Interviewer: The target is UPF0102 protein GCM10011594_07620, from Actinomycetota: MTATTDELGRRGEDLAVGFLERQGLVVISRNWRCREGEIDVVATDGIDQVVFCEVKTRSGTGFGTPAESVTPDKRRRLRRLAQLYLSQHVDRWVRVRFDVVAVLCRPGVPPTVEHVRAAF

The starting nanobody, numbered sequentially along its chain: QVQLQESGGGLVQAGGSLRLSCAASGNISSLDQMGWYRQAPGKEREFVAGINGLGAKYYADSVKGRFTISRDNAKNTVYLQMNSLKPEDTAVYYCAVFLFTGGYGGGTDDYWGQGTQVTVSS

Here is the predicted structure of the unmutated complex.
């Protein structure tokens, strides 16, 4: 069901943002888009680090780790998108990190969140 | 893995110039961030200049207009041109590389050079 997939993705992203904020990060952008693609979440520690986060939402058990679900091609694209974001929105020296947040959302079960810091 | 070697330090009179080089051995991507830090005796290491993967350059306020960072990706080398040097620029200068590559399971790799002494006499 296509509506269920869209709803699952939106719920997963909301849960991921909430989780990241509870870890002490400040979310500064969601679904940032340019011609070359989209970054799911951009966050900062408020000091000197910007975190680019890919959110993976699923409703069943999958194979492999969250980091493995981001292909080498996607990693290259995300790295390029991050540099574009920085050139447009950040005017000071910052460290950069790429994270993956995997959210498992199943009906009737509390969702689970797995956070892989510096995944790629 | 990455090893960094600084060179180009030395003794110079105030108002003079030096060019520092930092050669990296190992795999360095054009997306990796490279920078220069310095540490004077009894003080904490402080940021001097940085260059990101798109070539954007960043400077500490104390060196703006006097120092220029650049990089040569073909040679895996970052440079710091230091003009109009002042005695307060005296420090050990360290090159740093911050890799975008993370290990499976997380982590960011930071690499630092051994440092090169810059001494600016009055």
């Amino acid at each position: 069901m296509t509506a269920t997939t869209d709803e699952l993705g939106r719920r997963g992203e909301d849960l991921a943002v909430g989780f990241l904020e509870r870890q002490g990060l400040v979310v500064i952008s969601r679904n940032w888009r340019c011609r070359e693609g989209e970054i799911d979440v951009v966050a900062t520690d408020g000091i000197d680090q910007v975190v680019f986060c890919e959110v993976k939402t699923r409703s069943g058990t999958g194979f492999g780790t969250p980091a493995e679900s981001v292909t080498p091609d996607k990693r290259r694209r995300l790295r390029r998108l991050a540099q574009l974001y920085l050139s447009q929105h950040v005017d000071r020296w910052v460290r950069v990190r790429f994270d993956v947040v995997a959210v498992l959302c199943r009906p009737g079960v509390p969702p689970t969140v797995e956070h892989v810091r510096a995944a790629f | 893995q990455v090893q960094l070697q600084e060179s180009g330090g030395g003794l110079v009179q105030a108002g003079g110039s030096l060019r520092l080089s930092c050669a990296a051995s190992g795999n360095i991507s054009s997306l990796d961030q490279m920078g220069w830090y310095r540490q004077a005796p009894g003080k904490e290491r402080e940021f001097v200049a940085g260059i990101n993967g798109l070539g954007a350059k960043y400077y500490a306020d104390s060196v703006k207009g006097r120092f220029t960072i650049s990089r040569d990706n073909a040679k895996n080398t970052v440079y710091l041109q230091m003009n109009s040097l002042k005695p307060e620029d005296t420090a050990v200068y360290y090159c740093a590389v911050f890799l975008f590559t993370g290990g499976y399971g997380g982590g960011t790799d930071d690499y630092w050079g051994q440092g090169t002494q810059v001494t600016v006499s009055s």

Designer: All structures and outcomes here are predictions from a structural model, plausible but never measured.

Interviewer: Round one combines G53L, Y58Q and D110P. What do those binder residues touch?

Designer: G53 grazes the target's Q83, Y58 rests against its D91, R92 and W93, and D110 forms a salt bridge with its R95. The predicted effect is strongly negative, and no reliable binding pose emerges. Losing both an aromatic ring and a charge pair may explain it, but no single replacement can be blamed.

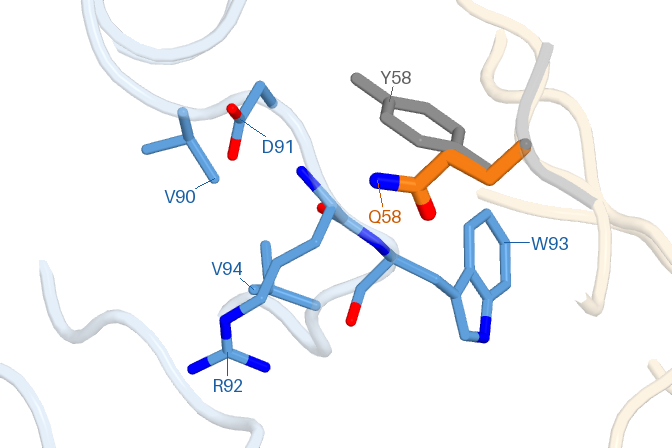
Y58Q overlaid on the parent pose near target D91, R92 and W93, with the old side chain gray, the new one orange and target residues blue. Here and below, any dashes link polar atoms that lie close in one sampled model; the discussion ignores those that don't recur across predictions.

Interviewer: What about L54I, in CDR2?

Designer: L54 lies against Q83 and L84 on a target helix. The replacement is predicted to be neutral, so it is not kept. Isoleucine reaches the same residues, suggesting that either hydrophobic shape fits.

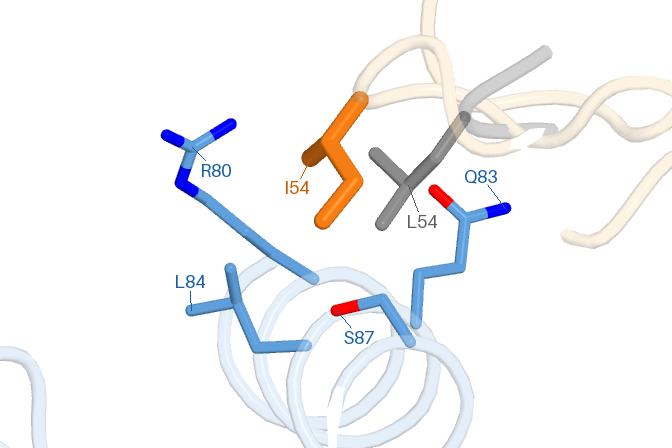
L54I beside target Q83 and L84.

Interviewer: And F100M, in CDR3?

Designer: F100 contacts the target's R79, Q83, V96 and F98. Methionine is predicted to be beneficial and enters the parent sequence. It keeps the packing against Q83, V96 and F98, while its backbone hydrogen-bonds to R79. The backbone of binder G53 also gains a bond to Q83. A flexible hydrophobic chain probably settles between helix and strand more easily than a rigid ring.

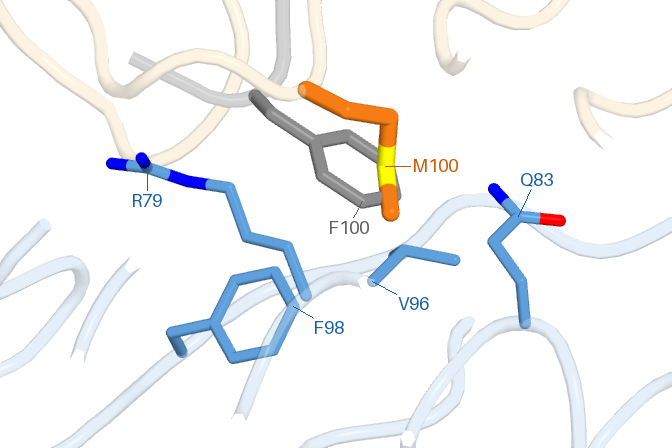
F100M among target R79, Q83, V96 and F98.

Interviewer: What does S30D do in CDR1?

Designer: S30 has no lasting contact with the target. The predicted effect is neutral, and serine stays. Aspartate finds no partner either.

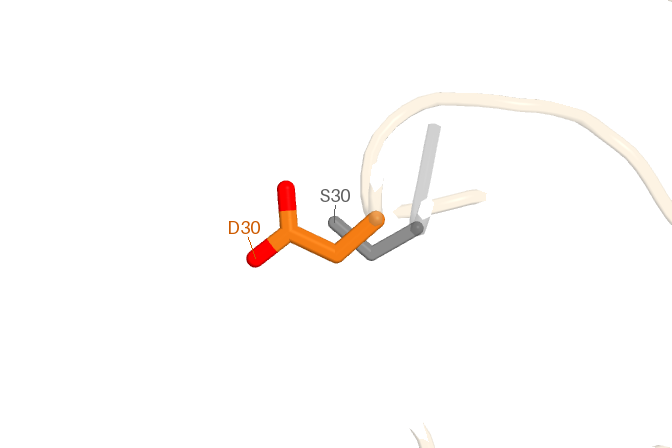
S30D, with no target residue close enough to draw.

Interviewer: Next come G50W, F98Q and M100H together.

Designer: Binder G50 brushes the target's W93, binder F98 lies against W93 and R95, and M100 has the contacts just described. The combination is computed to be highly unfavorable, yields no trustworthy pose and is dropped. Crowding near W93 and the loss of hydrophobic packing are both plausible causes.

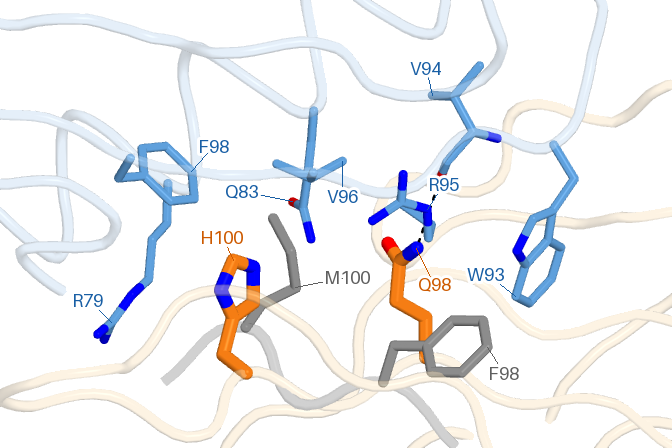
Binder M100H and F98Q near target R79, Q83, W93, R95 and V96.

Interviewer: How does I51F fare?

Designer: I51 only skims the target's W93. Phenylalanine is predicted to be severely deleterious and is discarded, with no dependable pose. So slight a contact doesn't explain that. This position usually faces a nanobody's core, where a ring might distort CDR2.

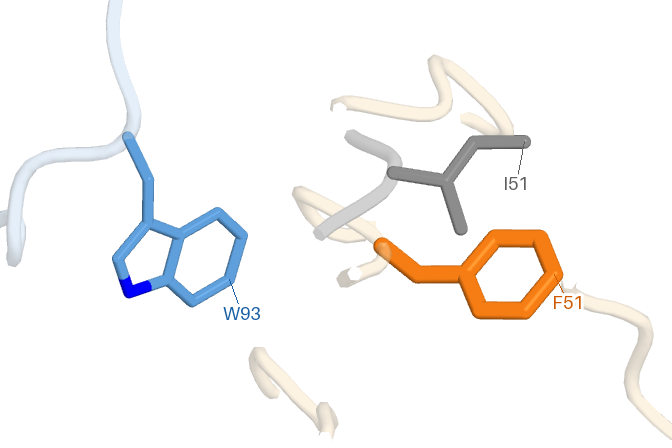
I51F near target W93.

Interviewer: And its neighbor, with N52L?

Designer: N52 sits against the target's Q83. The predicted effect is strongly positive, and L52 joins the parent sequence. Leucine meets the target's L86. Meanwhile Q83 gains hydrogen bonds from binder D32 and the L54 backbone, losing the one from the L31 backbone. A nonpolar side chain likely suits L86 and lets the loops settle around Q83.

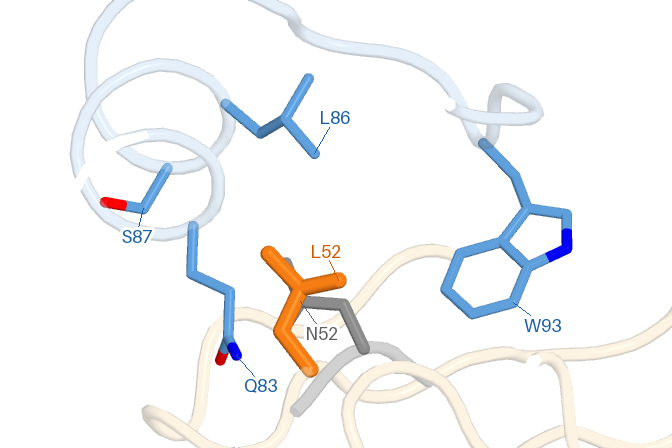
N52L among target Q83, L86, S87 and W93.

Interviewer: What happens with Y58I?

Designer: Y58 now hydrogen-bonds to the backbone of target L86, besides covering D91, R92 and W93. Isoleucine is computed to be very unfavorable, so tyrosine stays. Contact with R92 and W93 survives, but D91 and the L86 bond are lost. The bonds to Q83 revert to their earlier pattern, and binder A56 leaves target S87. Tyrosine's reach and hydroxyl apparently help seat CDR2.

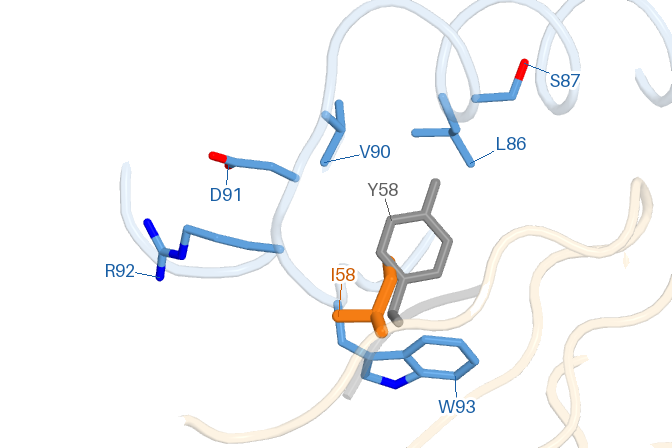
Y58I beside target L86, D91, R92 and W93.

Interviewer: Back in CDR3, what about G105T?

Designer: G105 has only glancing contact with the target's Q49 and R95. The replacement is predicted to be neutral and is left out. Threonine merely brushes target A118, so this position seems peripheral.

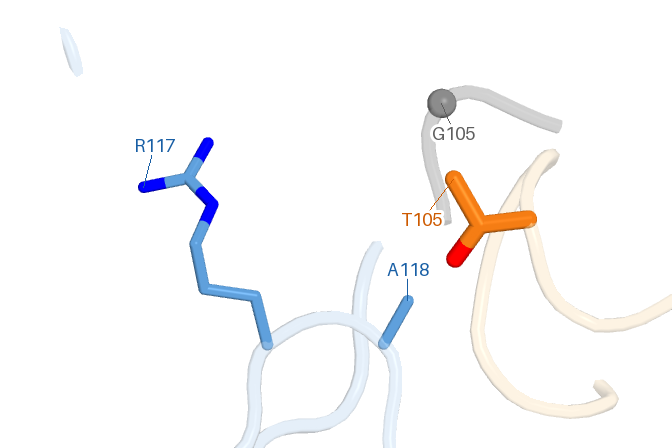
G105T near target R117 and A118, with the earlier binder overlaid on the new pose.

Interviewer: The next round combines L54I, T101G and T108P.

Designer: L54 contacts the target's Q83 and L84, with a backbone bond to Q83. T101 grazes target R79 and F120, and T108 has no steady partner. The set is computed to be favorable, and all three enter the parent sequence. I54 keeps leucine's contacts, G101 skims target F98 and F120, and P108 stays clear. Binder L52 gains packing against W93. L54I alone was neutral in an earlier parent, so a change in CDR3's shape may contribute, but the credit cannot be assigned.

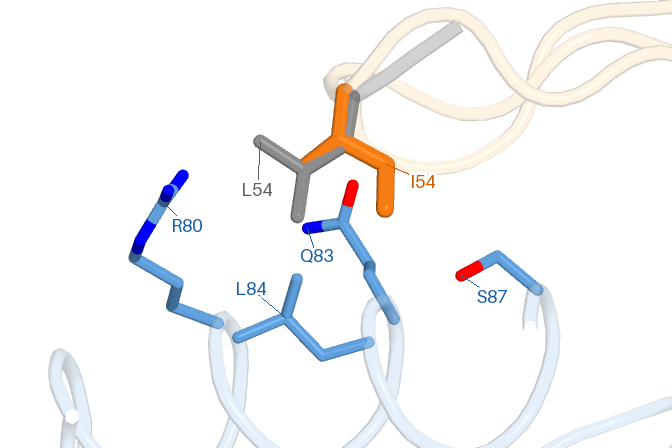
L54I near target R80, Q83, L84 and S87.

Interviewer: What does S30D do in this parent?

Designer: S30 now lightly touches the target's R79. The predicted effect is neutral, and serine remains. Aspartate does form a salt bridge with R79, but an exposed charge pair may barely repay the cost of displacing water.

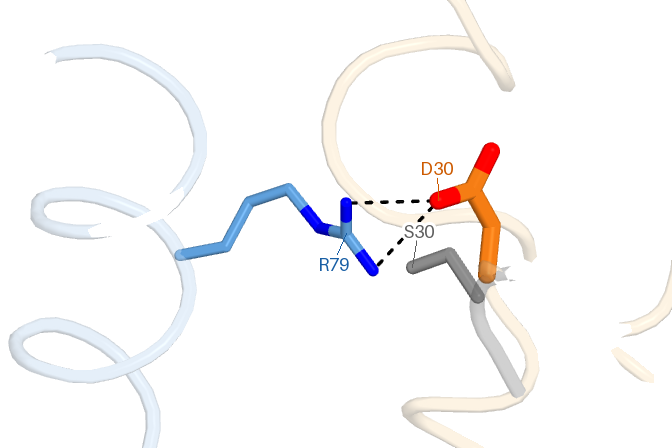
S30D beside target R79.

Interviewer: And L52H?

Designer: L52 nestles against the target's Q83, L86 and W93. Histidine is predicted to be strongly deleterious and is rejected. It retains L86 and W93 and bonds to the backbone of target V94, while binder Y58 gains a bond to the V90 backbone. However, Q83 loses its contact with position 52 and its bonds from D32 and I54. Since asparagine also trails leucine, this site seems to prefer a nonpolar side chain.

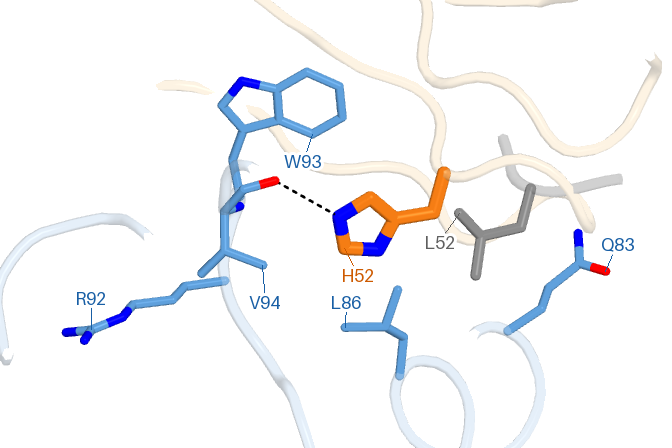
L52H among target Q83, L86, W93 and V94.

Interviewer: What about D32S?

Designer: D32 leans on the target's Q83 and hydrogen-bonds to it. The replacement is computed to be neutral, so aspartate stays. Serine hardly reaches Q83, and the binder's L52 and M100 lose packing against W93 and R79, respectively. Binder L31 probably compensates, bonding to Q83 through its backbone and contacting target R79 and R80.

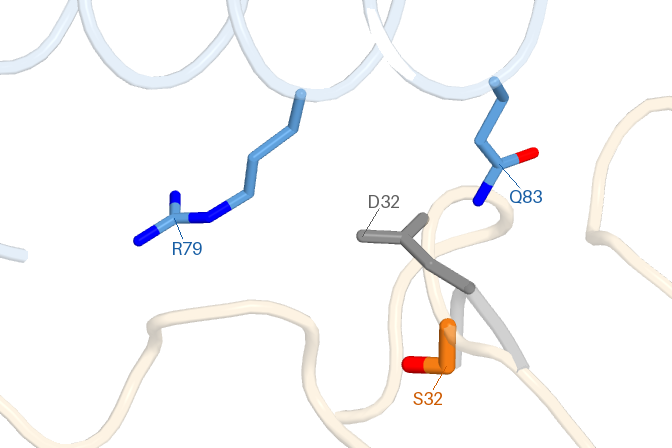
D32S near target R79 and Q83.

Interviewer: Next door is Q33D.

Designer: Q33 lies against the target's W93 and hydrogen-bonds to its V94 backbone. The predicted effect is negative, and glutamine is retained. The pose shifts, with D33 bonding to Q83 while D32 loses it and binder F98 leaves R95. New bonds from binder L31, Y58 and L99 apparently cannot make up for this. Aspartate is shorter and lacks glutamine's hydrogen-bond donor, which likely costs the link to V94.

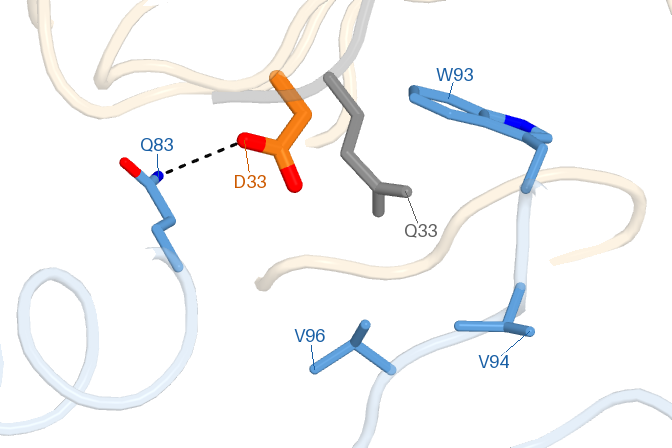
Q33D near target Q83, W93, V94 and V96.

Interviewer: How about K57T?

Designer: K57 makes no persistent target contact. Threonine is predicted to be neutral and is not adopted. It makes none either, which probably explains the indifference.

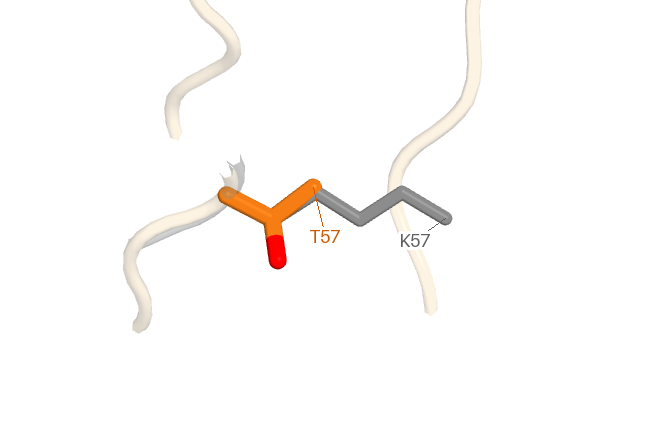
K57T, with no target residue within drawing range.

Interviewer: And Q33F, I54N and D110Y together?

Designer: Q33 holds the target's W93 and V94, I54 meets Q83 and L84, and D110 pairs with R95. The trio is computed to be highly unfavorable, and the parent sequence stands. F33 contacts target L86, W93 and V96 but cannot bond to V94. N54 hydrogen-bonds to Q83 but gives up the hydrophobic packing, and Y110 only grazes R95. Binder F98 also loses R95, and M100 loses Q83. Any of these losses could contribute.

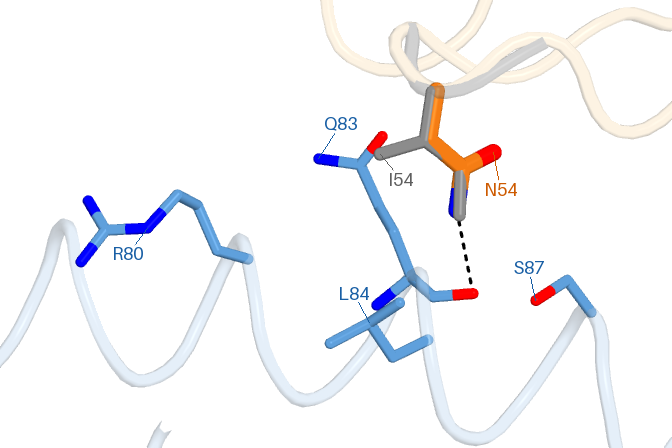
I54N near target R80, Q83, L84 and S87.

Interviewer: Which design comes out best overall?

Designer: It carries N52L, L54I, F100M, T101G and T108P, and is predicted to be far better than the start, with a confidently modelled interface: QVQLQESGGGLVQAGGSLRLSCAASGNISSLDQMGWYRQAPGKEREFVAGILGIGAKYYADSVKGRFTISRDNAKNTVYLQMNSLKPEDTAVYYCAVFLMGGGYGGGPDDYWGQGTQVTVSS

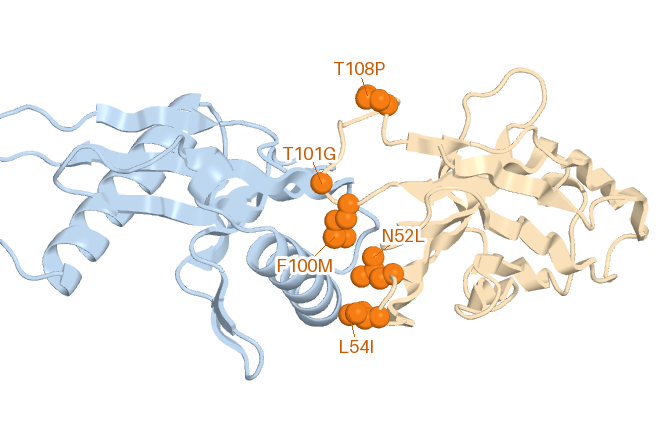
The final complex, with the target pale blue, the binder pale orange and side chains that differ from the start as orange spheres.

Interviewer: So what does this target want from a binder?

Designer: The predictions favor gripping both the helix around Q83 and the loop and strand around W93. On the helix side, they favor leucine at binder position 52, reaching L86 and W93, and leucine or isoleucine at 54, against L84. Methionine at 100 spans the target's R79, Q83, V96 and F98. Q83 takes hydrogen bonds from the backbone at binder 53 and 54 and from D32, although serine is tolerated at 32.

On the other side, they favor Y58 across the target's D91 to W93, and Q33 bonding to its V94 backbone. Framework Y37 and F47 flank W93, while binder F98 and D110 engage R95, though none of these four is tested alone.

They argue against a ring at 51, polar residues at 52, aspartate at 33 and isoleucine at 58. The replacements at 30, 57 and 105 change little, and an added salt bridge or hydrogen bond does not by itself improve predicted binding.